The target was the NIF system FeS cluster assembly NifU N-terminal domain-containing protein from Campylobacterota.

Target sequence: MSDLTKEQEQKIKEHYDNPKNNKALENYNARGVGRNPDNWGQVDMYLLIDENEIVQDLGYEYKGCPTISFSASVFTEELKGVPLKDALTTTQAELDELNAQTNCDDCIKMILVAFIAANENYIQRAQGTNKEDYTFQMIELSIPYSPQACG

Starting binder sequence: MRRRKRLFARPEDVEDENGEPLVRLVVYDEDGEIRFDRTFRVNDPRERLLFKILFGYLVLKILRDRLEERRQ

In silico complex, binder last:
Amino acid sequence: MSDLTKEQEQKIKEHYDNPKNNKALENYNARGVGRNPDNWGQVDMYLLIDENEIVQDLGYEYKGCPTISFSASVFTEELKGVPLKDALTTTQAELDELNAQTNCDDCIKMILVAFIAANENYIQRAQGTNKEDYTFQMIELSIPYSPQACG
Amino acid sequence: MRRRKRLFARPEDVEDENGEPLVRLVVYDEDGEIRFDRTFRVNDPRERLLFKILFGYLVLKILRDRLEERRQ
Repeated sequence: MSDLTKEQEQKIKEHYDNPKNNKALENYNARGVGRNPDNWGQVDMYLLIDENEIVQDLGYEYKGCPTISFSASVFTEELKGVPLKDALTTTQAELDELNAQTNCDDCIKMILVAFIAANENYIQRAQGTNKEDYTFQMIELSIPYSPQACG
Repeated sequence: MRRRKRLFARPEDVEDENGEPLVRLVVYDEDGEIRFDRTFRVNDPRERLLFKILFGYLVLKILRDRLEERRQ
């Protein structure tokens, strides 16, 4: 039935039952928003990027279905301590892969886009933009939307 | 699944014998070998939820594996 290990199932359960990082960071220096154009689903992503451009901490807030918090919990935990350049390159590559598919999970896309937008916001702040600004991006709907796969 | 092979998670729209809609979630490697293959009934809300959870998890696990590859 499932090809997951017991350890993977336990990790899924922990993130589902007790999502991590569901908060606006108080000390963030980058913020991005990813939104679904069709259903008002939205992820706010807050980053604390340190002096060595490492993603030191992450937080998120969201609107939409509860599976957003599960996936955002997994994403934000996996990116802690990762160099921003690597996190951005890999996140963009995964987003490109999802956008090439006809049946994708829009919740994941909102999370990835929010992170990418937050990186753009970081660059803008380094160029003299107010640190309370955020960058906003819409996800691409990679199909004619199909409730069968994405819903 | 470590080392050098990249993984890809893809949902595919399919139908059962009676034309009922299903989604098949497949993880495969660069060589086309299937590493995970599970089908969910689209019209069953519980199976739709499980599909969303597993797809999100698998995509993010693949993302993490790629991050680790970059760090060597």

Every structure and every effect on binding described here is a prediction, plausible but never measured.

The first mutant combined Ile53Lys, Phe55Tyr and Arg66Tyr and was computed to be strongly unfavorable against the parent, the best binder so far. Ile53 had rested against the target's Tyr16, Thr67 and Phe70, Phe55 against its Leu98, Cys104 and Asp105, and Arg66 had paired with its Glu94. The mutant could not be placed reliably. A lysine in a largely aromatic patch was a plausible cause, though not an isolated one.

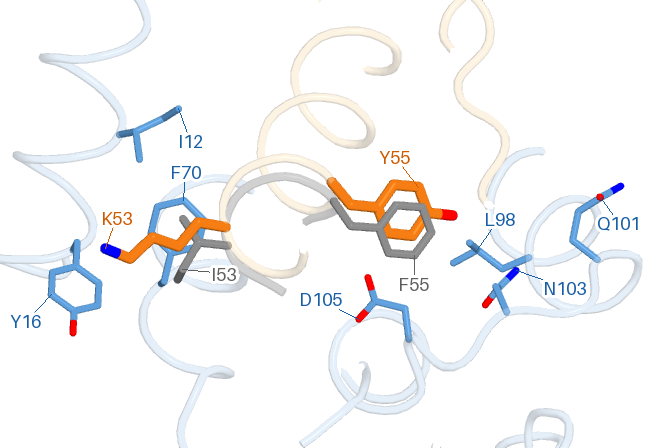
Phe55Tyr and Ile53Lys near the target's Tyr16, Phe70, Leu98 and Asp105, with old side chains gray, new ones orange and target residues blue. Only one of the repeated predictions is pictured each time, with dashes for its possible hydrogen bonds; some don't hold up in repeat predictions, and the text doesn't count them.

Arg66Glu with Arg70Tyr was expected to hurt badly, and its binding mode was uncertain. The arginines had formed salt bridges with the target's Glu94 and Asp86, respectively. Both positive charges were removed, and the new glutamate may have been repelled by Glu94.

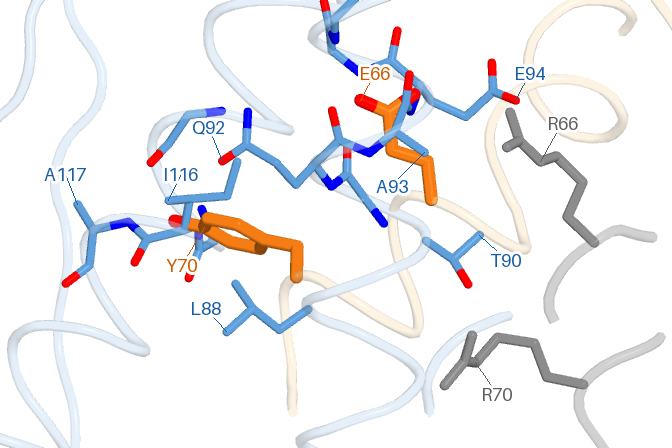
Arg70Tyr and Arg66Glu overlaid on the parent's pose, near the target's Thr90, Ala93 and Glu94.

Asp37Glu, Arg48Gln and Arg70Leu together were expected to make little difference, so the parent was retained. Leu70 still touched the target's Asp86, without the salt bridge or the contact with Thr89, and Gln48 gave up a marginal contact with its Gly151. Meanwhile, the binder's Glu37 and Leu54 reached the target's Met1 and Leu4. Either the salt bridge mattered little or these gains offset it.

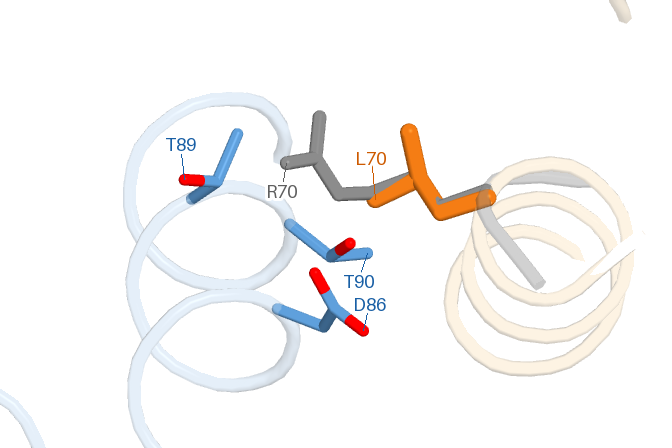
Arg70Leu beside the target's Asp86, Thr89 and Thr90.

Ala9Lys with Phe36Glu was computed to be highly unfavorable and yielded no trustworthy complex. Ala9 had made a backbone hydrogen bond to the target's Gln101, which lysine could in principle also make. Phe36 had covered the target's Leu4, and putting a carboxylate against that hydrophobic side chain seemed the likelier problem.

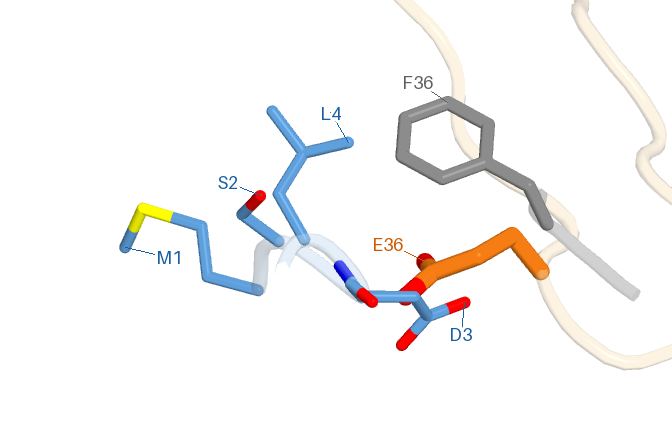
Phe36Glu overlaid on the parent's pose, near target residues Met1 to Leu4.

Arg10Lys and Pro11Asp were expected to hurt considerably. Lys10 lost arginine's salt bridge to the target's Glu97 and only grazed its Gln101. Asp11 kept proline's contact with the target's Asn103 and added hydrogen bonds with Gln101 and the Cys104 backbone, but the binder's Ile53 left the target's Thr67. The extra hydrogen bonds apparently did not repay the losses.

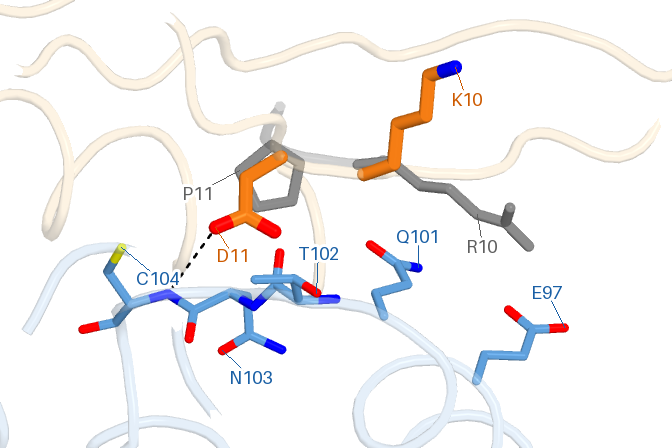
Pro11Asp and Arg10Lys with the target's Glu97, Gln101, Asn103 and Cys104.

For Val23Ile with Phe36Gln, the computed effect was very unfavorable. Ile23, though larger than valine, scarcely reached the target's Ala149, and Gln36 traded hydrophobic contact with its Leu4 for a hydrogen bond to its Gln8. Despite some gains elsewhere, the binder's Phe8, Ile53 and Phe55 lost the target's Glu97, Thr67 and Cys104, respectively, suggesting a disturbance that spread along the interface.

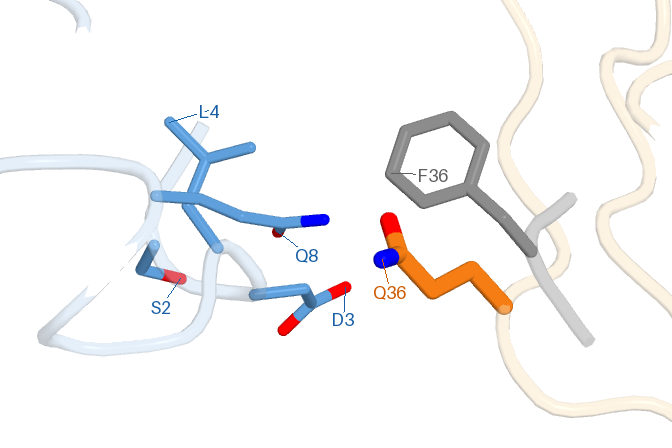
Phe36Gln near the target's Ser2, Leu4 and Gln8.

Phe8Gln with Phe36Glu was expected to hurt severely, with no dependable placement on the target. The two rings had lain against the target's Glu97 and Leu4, and their polar replacements offered much less nonpolar surface. Phe36Glu had now appeared with different partners and the same outcome, which cast suspicion on it without isolating it.

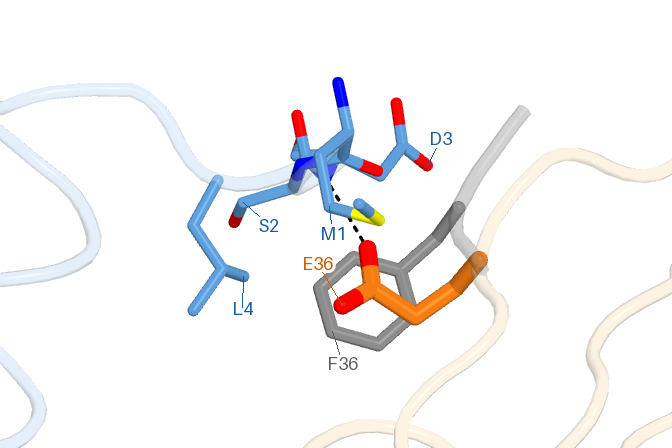
Phe36Glu beside the target's Met1, Ser2, Asp3 and Leu4.

Pro11Ala, Lys52Gln and Arg66Gln were together computed to be favorable, and this mutant became the parent. Gln52 kept lysine's contact with the target's Thr67 and added a hydrogen bond to it. Ala11 stayed against the target's Asn103 and formed a backbone hydrogen bond to its Gln101, perhaps aided by the amide hydrogen that proline lacks. Gln66 gave up the salt bridge to the target's Glu94, but the binder's Arg6 supplied one in this complex, and its Asp37 gained a backbone hydrogen bond to the target's Ser2. No single mutation could be credited.

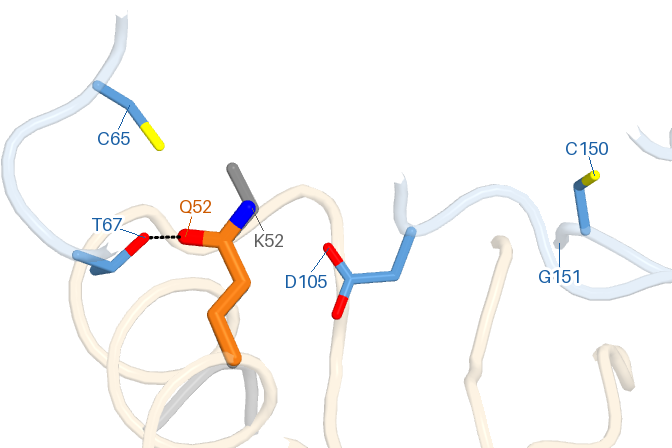
Lys52Gln among the target's Cys65, Thr67 and Asp105.

Against this parent, Arg10Asn, Asp13Tyr and Asp37His were expected to hurt greatly. Asn10 still touched the target's Gln101, but Tyr13 merely brushed its Cys104, and His37 lost the bond to its Ser2. The binder's Ala11 and Leu63 also slipped off the target's Asn103 and Glu94. The bulkier side chains had secured nothing in return.

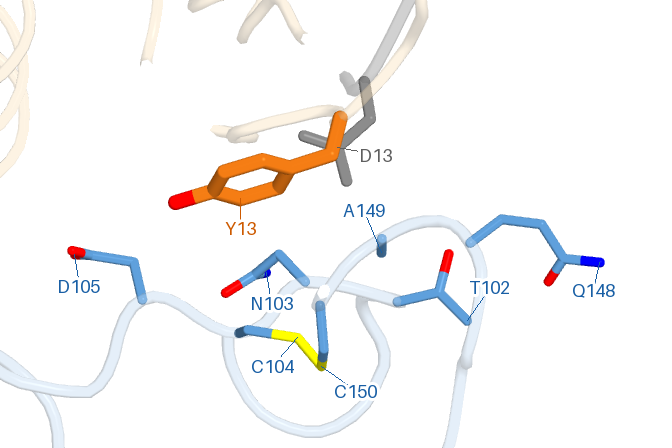
Asp13Tyr near the target's Thr102, Asn103, Cys104 and Cys150.

Ala11Asn with Val14Lys was computed to be unfavorable. Asn11 remained against the target's Asn103 but lost the backbone hydrogen bond to its Gln101, and position 14 had no lasting target contact before or after. That lost bond may have outweighed a new one between the binder's Gln66 and the target's Glu94.

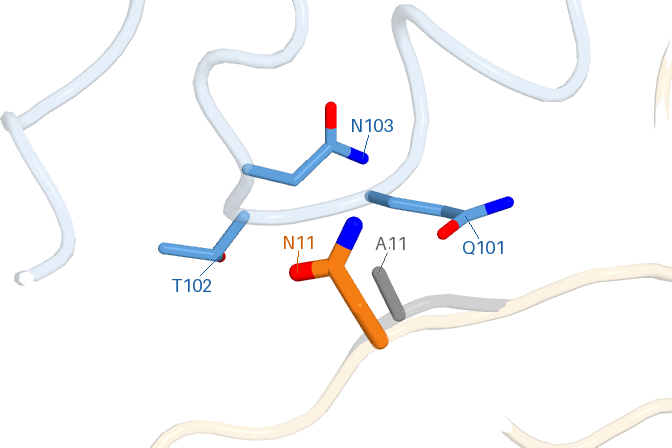
Ala11Asn beside the target's Gln101, Thr102 and Asn103.

Asp13Arg with Tyr57Phe was expected to hurt substantially. The binder shifted, taking residue 57 from the target's Gln8, Ile12 and Phe70 to its Phe75 and Glu94, while Arg13 only skimmed its Tyr145. The binder's Arg6, Ala11 and Phe36 lost the target's Glu94, Asn103 and Leu4, respectively. The contacts did not reveal whether the missing hydroxyl or the long cationic side chain caused the move.

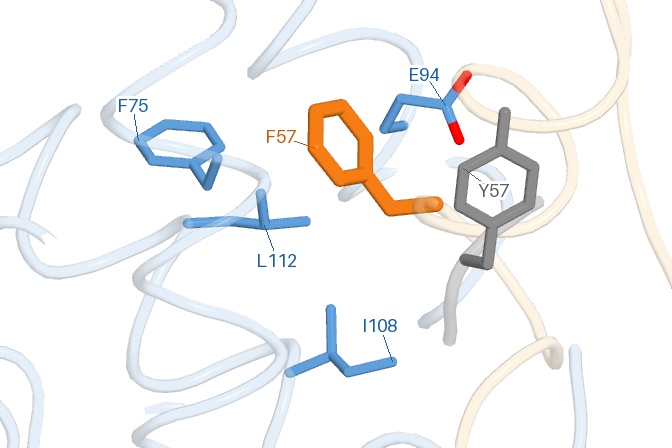
Tyr57Phe with the parent laid onto the mutant's pose, near the target's Phe75, Glu94, Ile108 and Leu112.

Arg6Ile and Phe55Tyr made an unfavorable pair in the computation. Tyr55 preserved contact with the target's Leu98 and Asp105 and added a hydrogen bond to its Gln101. Ile6, however, could not replace the salt bridge to the target's Glu94, and the binder's Ala11, Asp37 and Leu63 also lost contacts. Leaving that acid without its charged partner may have cost more than the hydroxyl gained.

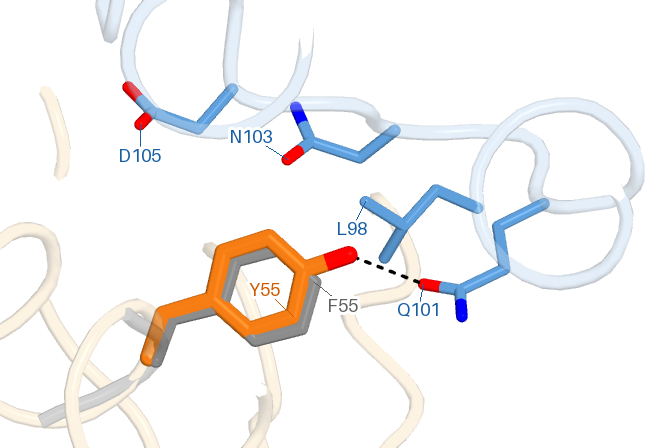
Phe55Tyr with the target's Leu98, Gln101, Asn103 and Asp105.

Arg38His with Val59Tyr was expected to hurt heavily and left the complex poorly defined. Arg38 had made no consistent target contact, whereas Val59 had nestled against the target's Leu98 and Ile108. Tyrosine was probably too large for a site that suited valine.

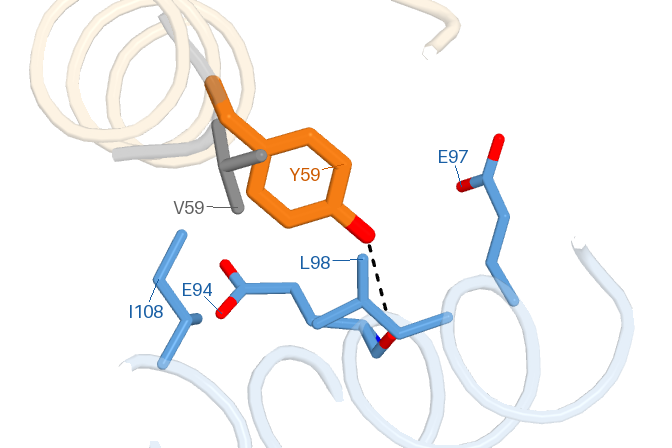
Val59Tyr near the target's Glu94, Leu98 and Ile108.

Phe36Val, Asp37Glu and Leu67Tyr were computed to be markedly unfavorable, again without a credible binding mode. Phe36 had lain against the target's Ser2 and Leu4, Asp37 had bonded to Ser2, and Leu67 had fitted against the target's Val82, Asp86 and Thr90. Asp37Glu had appeared earlier in a neutral mutant, so shrinking residue 36 or enlarging residue 67 seemed more likely responsible.

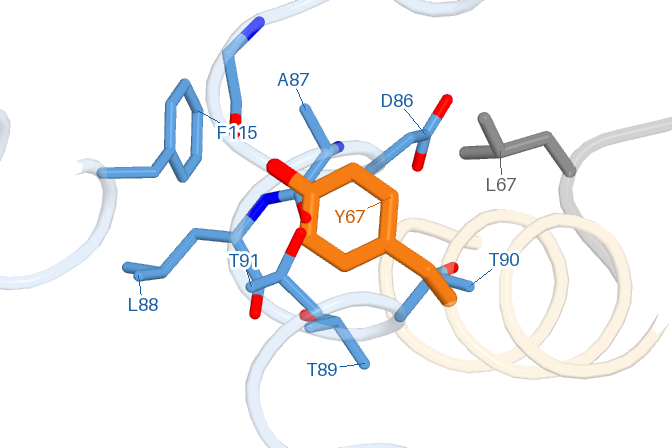
Leu67Tyr overlaid on the parent's pose, near the target's Asp86, Ala87 and Thr90.

Leu49Glu with Phe55Leu was expected to hurt a great deal. Glu49 sat more firmly against the target's Thr67 than leucine had, and Leu55 kept the target's Asp105 while exchanging Leu98 for Ile108. The clearer losses were distant: the binder's Asp37 and Arg64 lost hydrogen bonds with the target's Ser2 and Glu78, and its Arg70 lost the salt bridge to Asp86. The local changes did not readily explain this.

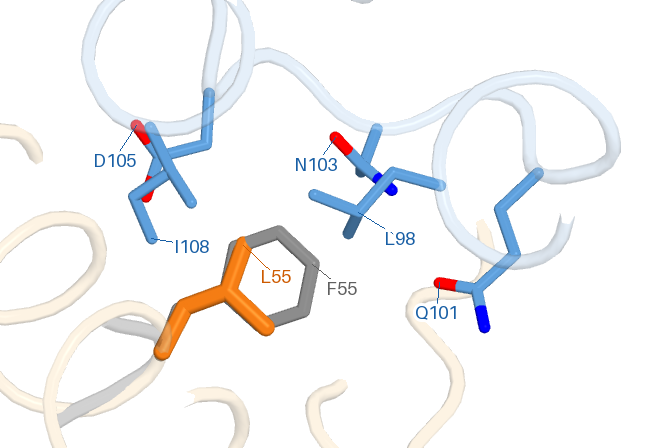
Phe55Leu among the target's Leu98, Asp105 and Ile108.

Asp13Pro with Phe55His was expected to help, and both mutations were kept. Where aspartate had only skirted the target's Thr102, Asn103 and Cys104, Pro13 settled against Thr102, Cys104 and Cys150. His55 gave up the target's Leu98 but hydrogen-bonded to its Asp105, which phenylalanine could not do. A compact nonpolar ring by the cysteines and a donor by the acid both made chemical sense, although their contributions were not separated. The binder's Ala11 lost contact with the target's Asn103.

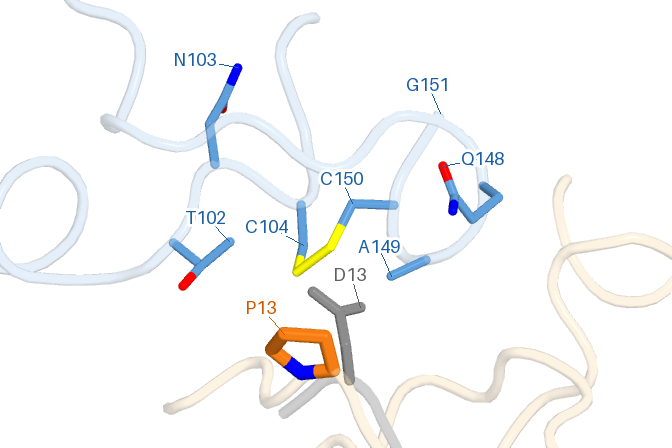
Asp13Pro near the target's Thr102, Cys104 and Cys150.

This mutant was the best design overall, with a confidently modelled interface and a more favorable prediction than the starting binder. It carried Pro11Ala, Asp13Pro, Lys52Gln, Phe55His and Arg66Gln.

Final binder sequence: MRRRKRLFARAEPVEDENGEPLVRLVVYDEDGEIRFDRTFRVNDPRERLLFQILHGYLVLKILRDQLEERRQ

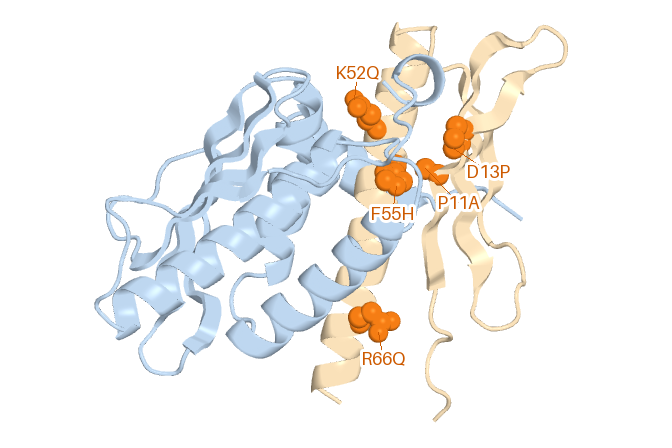
The final complex, with the target pale blue, the binder pale orange and side chains that differ from the start as orange spheres.

The predictions favored a binder helix with a closely fitted hydrophobic face: Ile53 and Tyr57 at the target's Tyr16, Ile12 and Phe70, a small Val59 at its Leu98 and Ile108, and Leu67 at its Val82 and Thr90. The binder's Leu60 and Leu63, around the target's Phe75, and Arg64, paired with its Glu78, were part of this interface but were never varied. Beyond the helix, Phe36 belonged against the target's Leu4, since every mutant that replaced it fared much worse.

Around that core, the favored binder offered uncharged hydrogen-bonding side chains, Gln52 to the target's Thr67 and His55 to its Asp105. Compact Ala11 and Pro13 followed the target's loop from Gln101 to Cys104, with backbone hydrogen bonds from the binder's Ala9 and Ala11 to Gln101. A positive partner for the target's Glu94 appeared useful, whether from binder position 6 or 66, while the salt bridge to its Asp86 seemed more negotiable. With the caveat that mutations were always tested in combination, the predictions argued against charges on the hydrophobic patches, bulky side chains at binder positions 13, 59 and 67, and new hydrogen bonds bought at the expense of established contacts.